The starting design is a 63-residue minibinder with an N-terminal loop and two helices. It lies across the strands and neighbouring loops of its target, a secretion system C-terminal sorting domain-containing protein from Polaribacter.

Target sequence: MKTTIKKTLLVALMFGTLLGYAKETTEPTNIVESKRVKVEFNAVKKGQTITIKDENGITIYKNEIQKNGTYSKIFDLSALKNGNYTAELNKDFEILIKSFSIKNNVVTFLGNTPKVFKPVVRTEDNMLLVSKIAFNNQSLKVVLYYEDDVIFTETLNGGSVLNRVYKLSENYSGKYKVIIYTDNRIYVNDFKI

Starting binder: MKRSKPVKIESSTYLRILKEILLPRLQAALEDAKENGDPELPRQFAKAIEEVEREIKEIEKEQ

Predicted structure:
């Protein structure tokens, strides 16, 4: 009786397992395919970064591109809450953004996410050149530091291309920092004169 | 001692920067947008290039 019960229980466990396997065609394998998203970017270059952010802007995945070409990666999102997410390719002068939502175990890409053009900062002699492609009427806030003290602040707006040239005194050699706020992002550039 | 604030640059220096730095950047971005088949960016860059070219002409008229 006890030996038969143990064998019956083993068979029942294996039979219950087999029944689970036999029902896999009617029960998803717990939604592996519906909880997975393919993130793809063309023409990537080594050294660029891929990030995935939640709706609060918190990075939940980050990786550096190792090889030029097409980046294509399938992410298992089964542990993520319902909500809106972004996949970002951070390039030298732009950020490519793919937005998606997770709702009821379904991933939906929310097309038409414009790329972000990064501000370009250059120095030439004692001049600081700042430009921004601002096709969505973005503003550009420039904060300039000399030796850790703020020496200048300006906010640019009102154009599709924002451009400024700042001429700095030749009498103030040393460390400079420019911090740029645009697109709800922060960019830091250090330079010396 | 007062801290050094940026000063206004000469129009000829600003003109050079528009011609030699900004405009070539926009032209390269236009070509990149065309190469990638973007549906909207080529038109937006073309318009921005026209605006910069107009600004260049206005500055040249005053010199």
């Amino acid at each position: 009786m006890k030996t038969t019960i143990k064998k019956t229980l083993l068979v029942a466990l294996m039979f219950g397992t087999l029944l689970g396997y036999a029902k896999e065609t009617t029960e998803p394998t717990n939604i592996v395919e519906s909880k997975r998203v393919k993130v793809e970017f063309n023409a990537v270059k080594k050294g660029q970064t891929i990030t995935i952010k939640d709706e609060n802007g918190i990075t939940i995945y980050k990786n550096e591109i190792q090889k030029n070409g097409t980046y294509s990666k399938i992410f298992d999102l089964s542990a993520l809450k319902n909500g809106n997410y972004t996949a970002e390719l951070n390039k030298d002068f732009e950020i490519l953004i793919k937005s998606f939502s997770i709702k009821n175990n379904v991933v939906t890409f929310l097309g038409n996410t414009p790329k972000v053009f990064k501000p370009v900062v250059r120095t030439e002699d004692n001049m600081l050149l700042v430009s921004k492609i601002a096709f969505n009427n973005q503003s550009l806030k420039v904060v300039l530091y000399y030796e850790d003290d703020v020496i200048f602040t300006e906010t640019l707006n009102g154009g599709s291309v924002l451009n400024r040239v700042y001429k700095l005194s030749e009498n103030y050699s040393g460390k400079y920092k420019v911090i740029i706020y645009t697109d709800n992002r922060i960019y830091v550039n250090d330079f010396k004169i | 001692m007062k801290r050094s604030k940026p000063v206004k640059i000469e129009s000829s220096t600003y003109l050079r920067i528009l011609k030699e730095i900004l405009l070539p950047r926009l032209q390269a971005a236009l070509e990149d947008a065309k190469e990638n088949g973007d549906p909207e960016l080529p038109r937006q860059f073309a318009k921005a290039i026209e605006e910069v070219e107009r600004e260049i002409k206005e500055i040249e008229k005053e010199q």

The binder's loop runs alongside target Y166 and K167. Helix 1 covers a largely nonpolar stretch that includes target M127, L129 and V165, while helix 2 meets target F117, I133 and F135. Every structure and effect described here comes from a structural model and remains unverified by experiment. Each step mutates the incumbent, the best design so far, and is compared with it.

## Step 1: Position 13

Q: Binder T13, in helix 1, rests against target M127. What is T13W predicted to do to target engagement?

A: It probably weakens it. W13 reaches target E124 and V165 as well as M127, but the binder shifts, and its loop loses some contacts while gaining others. The indole may be too bulky to fit without moving its neighbours. T13 stays.

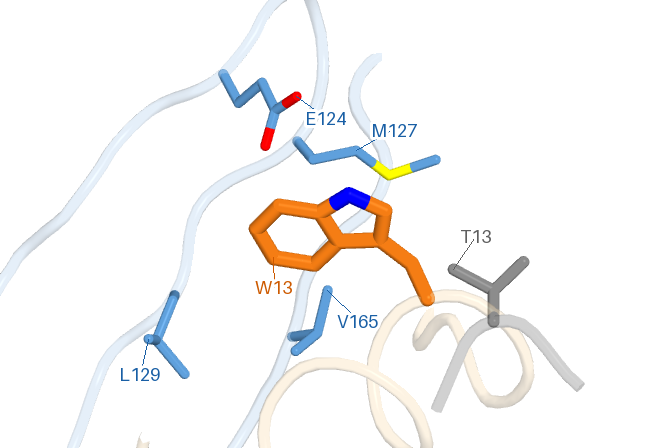
T13W beside target E124, M127, L129 and V165, with the old side chain gray, the new one orange and the target blue. Here and below, any dashes link polar atoms that lie close in one sampled model; the text follows the consensus of the predictions, so the two can differ.

## Step 2: Positions 3, 7, 14 and 16

Q: Binder R3 and V7 hydrogen-bond to the backbones of target V150 and K167, respectively. Binder Y14 touches target V165, and R16 forms a salt bridge with target E124. Is R3F/V7T/Y14F/R16V tolerated without loss of predicted affinity?

A: No, predicted affinity falls sharply, and the variant is dropped. The model cannot place it reliably, so there are no new contacts to interpret. Valine cannot keep the salt bridge, but any of the mutations could contribute.

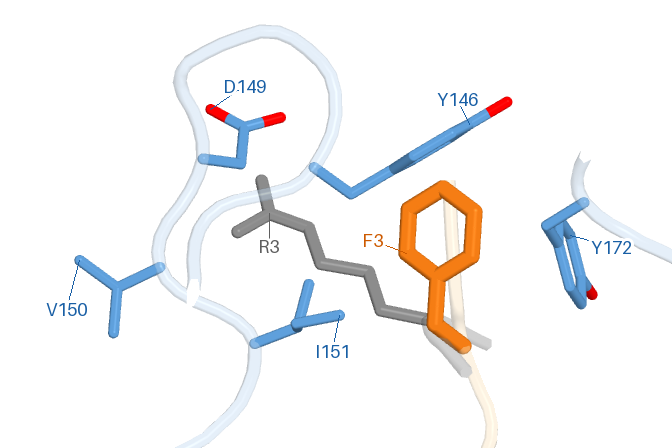
R3F with target Y146, D149, V150, I151 and Y172.

## Step 3: Position 9

Q: Binder I9, in the loop, leans on target V165 and K167. Weaker or stronger in the model: the binder with I9M?

A: Much weaker, again with no dependable placement, so I9 stays. Contacts cannot explain this result. One possibility is that a side chain branched near the backbone steadies the loop better than flexible methionine.

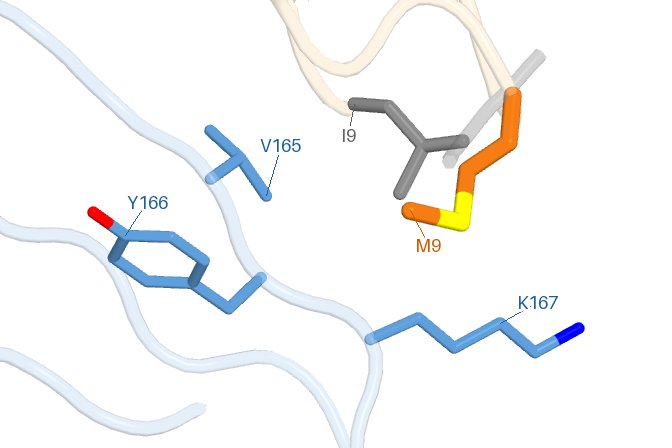
I9M near target V165, Y166 and K167.

## Step 4: Positions 7 and 47

Q: Binder V7 touches target K167 and shares a backbone hydrogen bond with it. Binder K47, in helix 2, has no consistent partner. How would you characterise the predicted binding of V7G/K47R?

A: Improved, and this becomes the incumbent. G7 keeps the backbone bond, R47 still has no regular partner, and binder I9 leaves target K167. The valine side chain appears dispensable, but these contacts do not account for the gain.

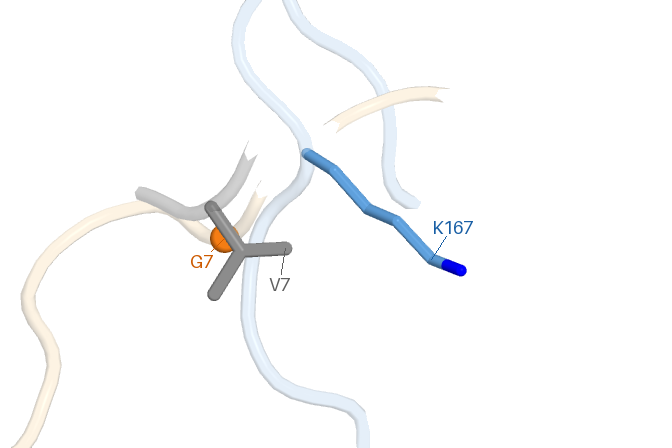
V7G next to target K167.

## Step 5: Positions 8 and 16

Q: Binder K8 only grazes target K167, while R16 pairs with target E124. What should K8N/R16Y do to engagement?

A: Engagement is probably far weaker, and the pair is discarded. N8 remains marginal, and Y16 finds no lasting contact. Binder I17 also loses target M127, and R25 loses its hydrogen bond to target S131. The missing salt bridge is the natural suspect, although this step cannot separate the mutations.

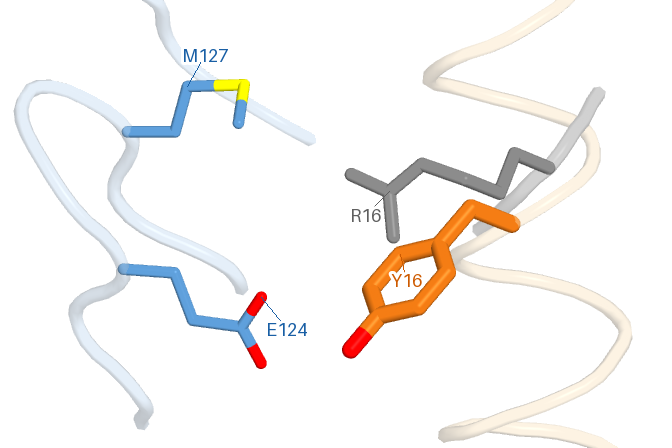
R16Y near target E124 and M127.

## Step 6: Positions 8, 9, 25 and 36

Q: Binder K8 brushes target K167, and I9 touches target M127 and V165. In helix 1, R25 lies against target V120 and hydrogen-bonds to S131, while binder N36 has no steady partner. Does predicted affinity survive K8N/I9V/R25Y/N36D?

A: Yes, it even improves, and all four mutations are carried forward. N8 stays peripheral and V9 retains target V165. Y25 lies against target V120 and I133, and D36 forms a salt bridge with target K115. An aromatic ring on a nonpolar patch and a new charge pair are both plausible benefits, but neither is isolated.

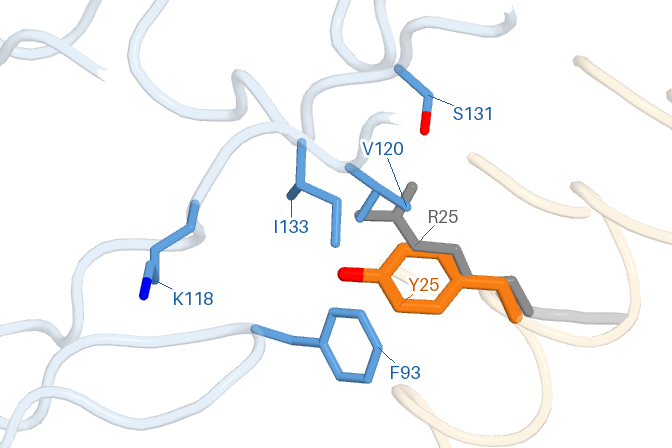
R25Y among target F93, K118, V120, S131 and I133.

## Step 7: Position 16

Q: Binder R16 still bridges to target E124. Is the modelled binding weaker or stronger with R16Y alone?

A: Far weaker, so R16 stays. Y16 makes no consistent contact with the target. Neutral tyrosine cannot replace arginine's attraction to the glutamate, which probably explains the loss here and much of the loss in step 5.

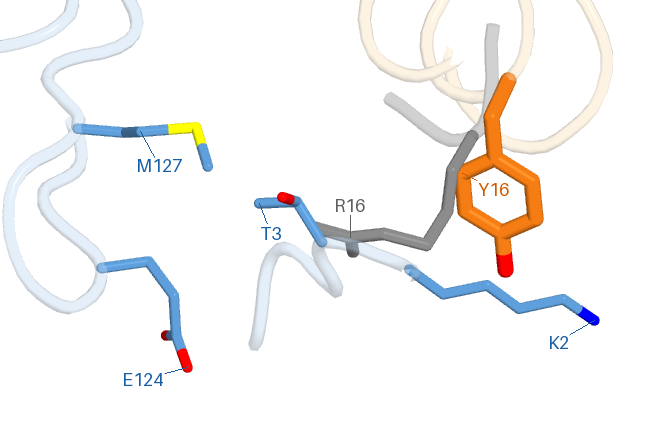
R16Y with target K2, T3, E124 and M127.

## Step 8: Position 17

Q: Binder I17, in helix 1, nestles against target M127, L129 and V165. What binding outcome is expected for I17G?

A: Severely impaired binding, and I17 is kept. G17 hardly reaches target L129. Elsewhere, binder Y25 gains target F93 and binder A48 loses target F135. Glycine likely leaves the hydrophobic patch unfilled, and it may also loosen the helix.

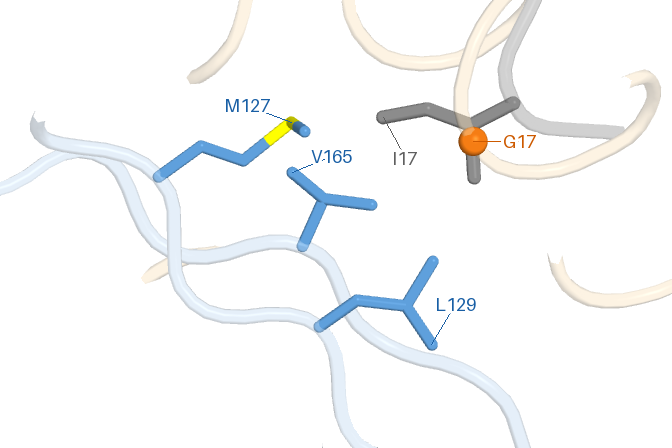
I17G facing target M127, L129 and V165.

## Step 9: Positions 5, 17, 44 and 45

Q: Binder K5 skims target I151 and F152, and I17 covers target M127, L129 and V165. In helix 2, Q44 touches target F135, and F45 meets target F117, I133 and F135. Predict the consequence of K5E/I17M/Q44E/F45L for engagement.

A: Probably little change, so the incumbent stands. The binder shifts, with E5 still peripheral and M17 touching target E124, M127 and V165. E44 forms a salt bridge with target K115 but also approaches the like-charged E94, and L45 makes only slight contact. Gains and losses may cancel.

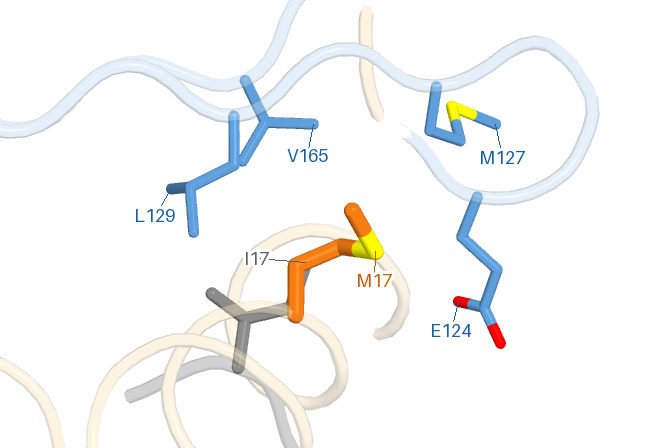
I17M beside target E124, M127, L129 and V165.

## Step 10: Position 44

Q: Binder Q44 sits against target F135. Is Q44D tolerated without a drop in computed affinity?

A: Yes, and computed affinity rises, making this the incumbent. D44 forms a salt bridge with target K115 and touches F117 and F135. The binder shifts too: V9 gains target Y166 and K167, L18 replaces L22 against target N163, and Y25 leaves target I133. The new charge pair likely helps, though the repositioning may share the credit.

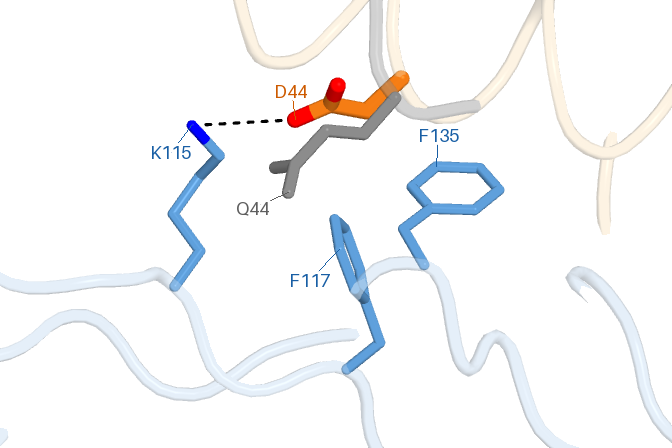
Q44D with target K115, F117 and F135, the old binder overlaid on the new pose.

## Step 11: Position 2

Q: Binder K2, near the start of the loop, just brushes target Y172. Weaker or stronger, by prediction: the binder with K2W?

A: Neither, and K2 remains. W2 only grazes target I151, while binder M1 settles against target Y172. This end of the chain seems too loosely engaged for a large ring to matter.

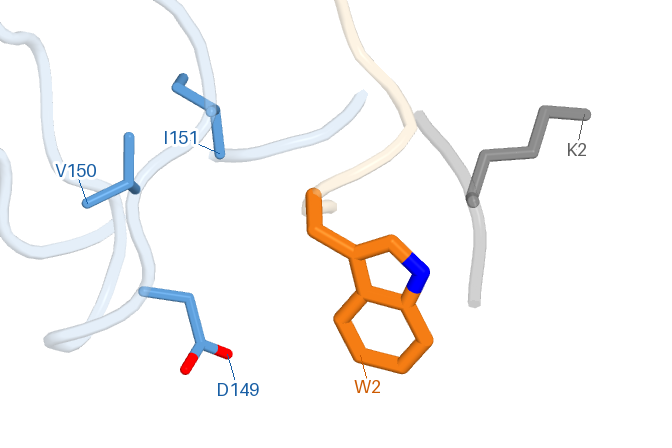
K2W near target D149, V150 and I151, the old binder overlaid on the new pose.

## Step 12: Position 25

Q: Binder Y25 now lies against target F93, V120 and R122. Characterise the modelled binding with Y25L.

A: Greatly impaired, so Y25 stays. L25 keeps only target R122, and binder A28 and D32 also lose hold of target F93. Leucine probably lacks the reach and flat face to span this patch, so hydrophobicity alone seems insufficient.

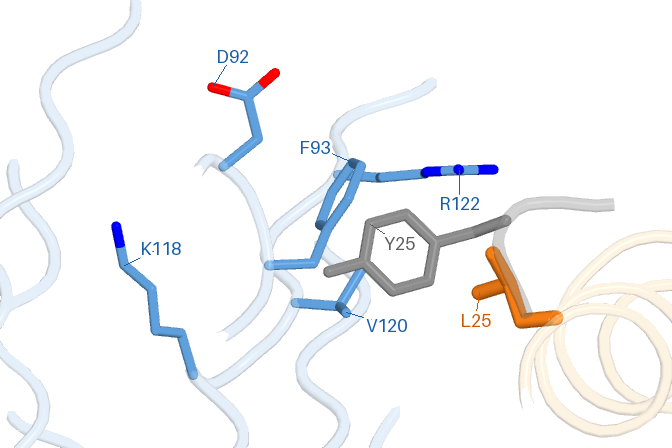
Y25L among target D92, F93, K118, V120 and R122.

## Step 13: Positions 3, 13, 28 and 44

Q: Binder R3 now skims target Y172, T13 touches target M127, and A28 meets target F93. Binder D44 bridges to target K115 and contacts F117 and F135. How is R3K/T13V/A28Y/D44E predicted to affect engagement?

A: It probably weakens it greatly, and the set is discarded. K3 gains a salt bridge with target D149 and V13 keeps M127, but Y28 scarcely touches F93 and E44 retains only F135. The binder shifts, and its I17 loses target M127. Tyrosine may fit poorly where alanine sat close, but no single cause can be assigned.

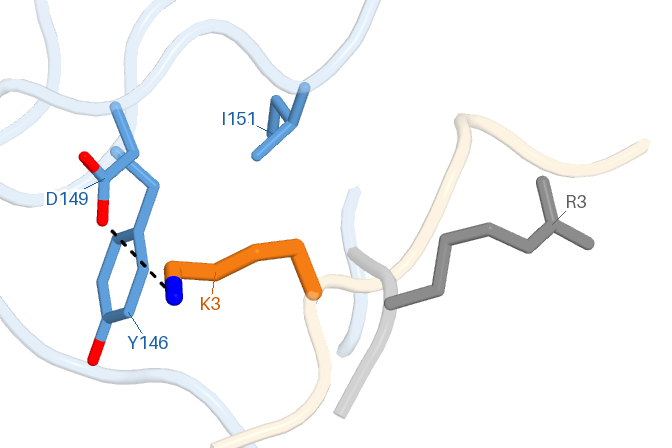
R3K with target Y146, D149 and I151.

## Step 14: Positions 9, 44, 45 and 55

Q: Binder V9 lies along target V165, Y166 and K167, and D44 pairs with target K115. Binder F45 touches target F93, F117 and I133, and E55 hydrogen-bonds to target N163. Can the design take V9I/D44F/F45W/E55Q without losing predicted affinity?

A: Yes, predicted affinity is about the same, and the incumbent remains. I9 touches target M127, V165 and K167, while Q55 keeps the bond to N163. F44 covers target F117, I133 and F135, and W45 meets F93 and F117 and hydrogen-bonds to E94. Binder D38 now pairs with target K115, which, along with the aromatic packing, may offset the lost D44 bridge.

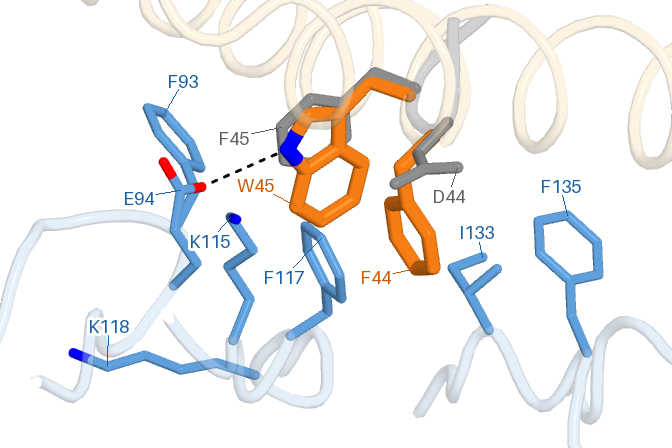
F45W and D44F with target F93, E94, K115, F117, K118, I133 and F135.

## Step 15: Position 36

Q: Binder D36 now forms a salt bridge with target K91. Is binding expected to be weaker or stronger with D36E?

A: Neither, so D36 stays. E36 keeps the bridge and lies against K91, but also comes close to target E94. Extra contact and charge repulsion may balance out.

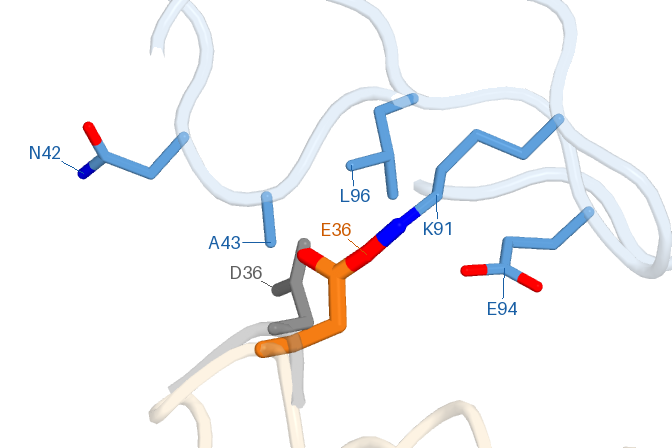
D36E near target N42, A43, K91, E94 and L96.

## What this target wants

The best design is the one from step 10, carrying V7G/K8N/I9V/R25Y/N36D/Q44D/K47R. It is predicted to bind far better than the start, with a confidently modelled interface.

Final binder: MKRSKPGNVESSTYLRILKEILLPYLQAALEDAKEDGDPELPRDFARAIEEVEREIKEIEKEQ

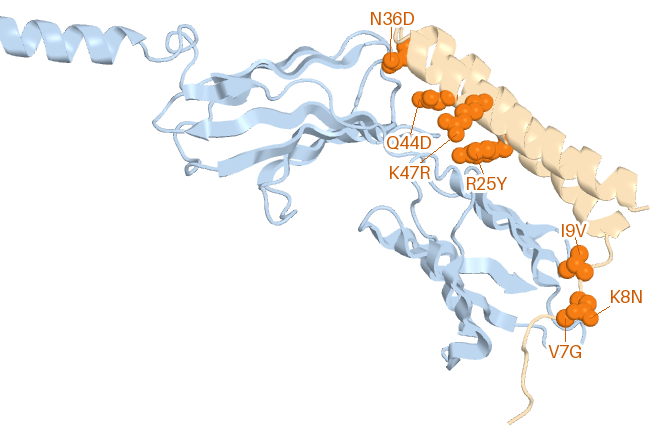
The final complex, with the target pale blue, the binder pale orange and side chains that differ from the start as orange spheres.

In helix 1, the predictions favor arginine at binder position 16 opposite target E124, a substantial hydrophobic side chain at 17 over target M127, L129 and V165, and tyrosine at 25 across target F93, V120 and R122. In the loop, they favor valine or isoleucine at 9 and a backbone bond from position 7 to target K167, for which glycine suffices.

Near target K91 and K115, the model favors acidic partners: aspartate or glutamate at binder 36, and aspartate at 44. Binder F45 covers target F93, F117 and I133, though both 44 and 45 accept other residues in some combinations.

The predictions argue against methionine at binder 9, tryptophan at 13, tyrosine at 16, glycine at 17 and leucine at 25, and show little return from extra bulk at position 2.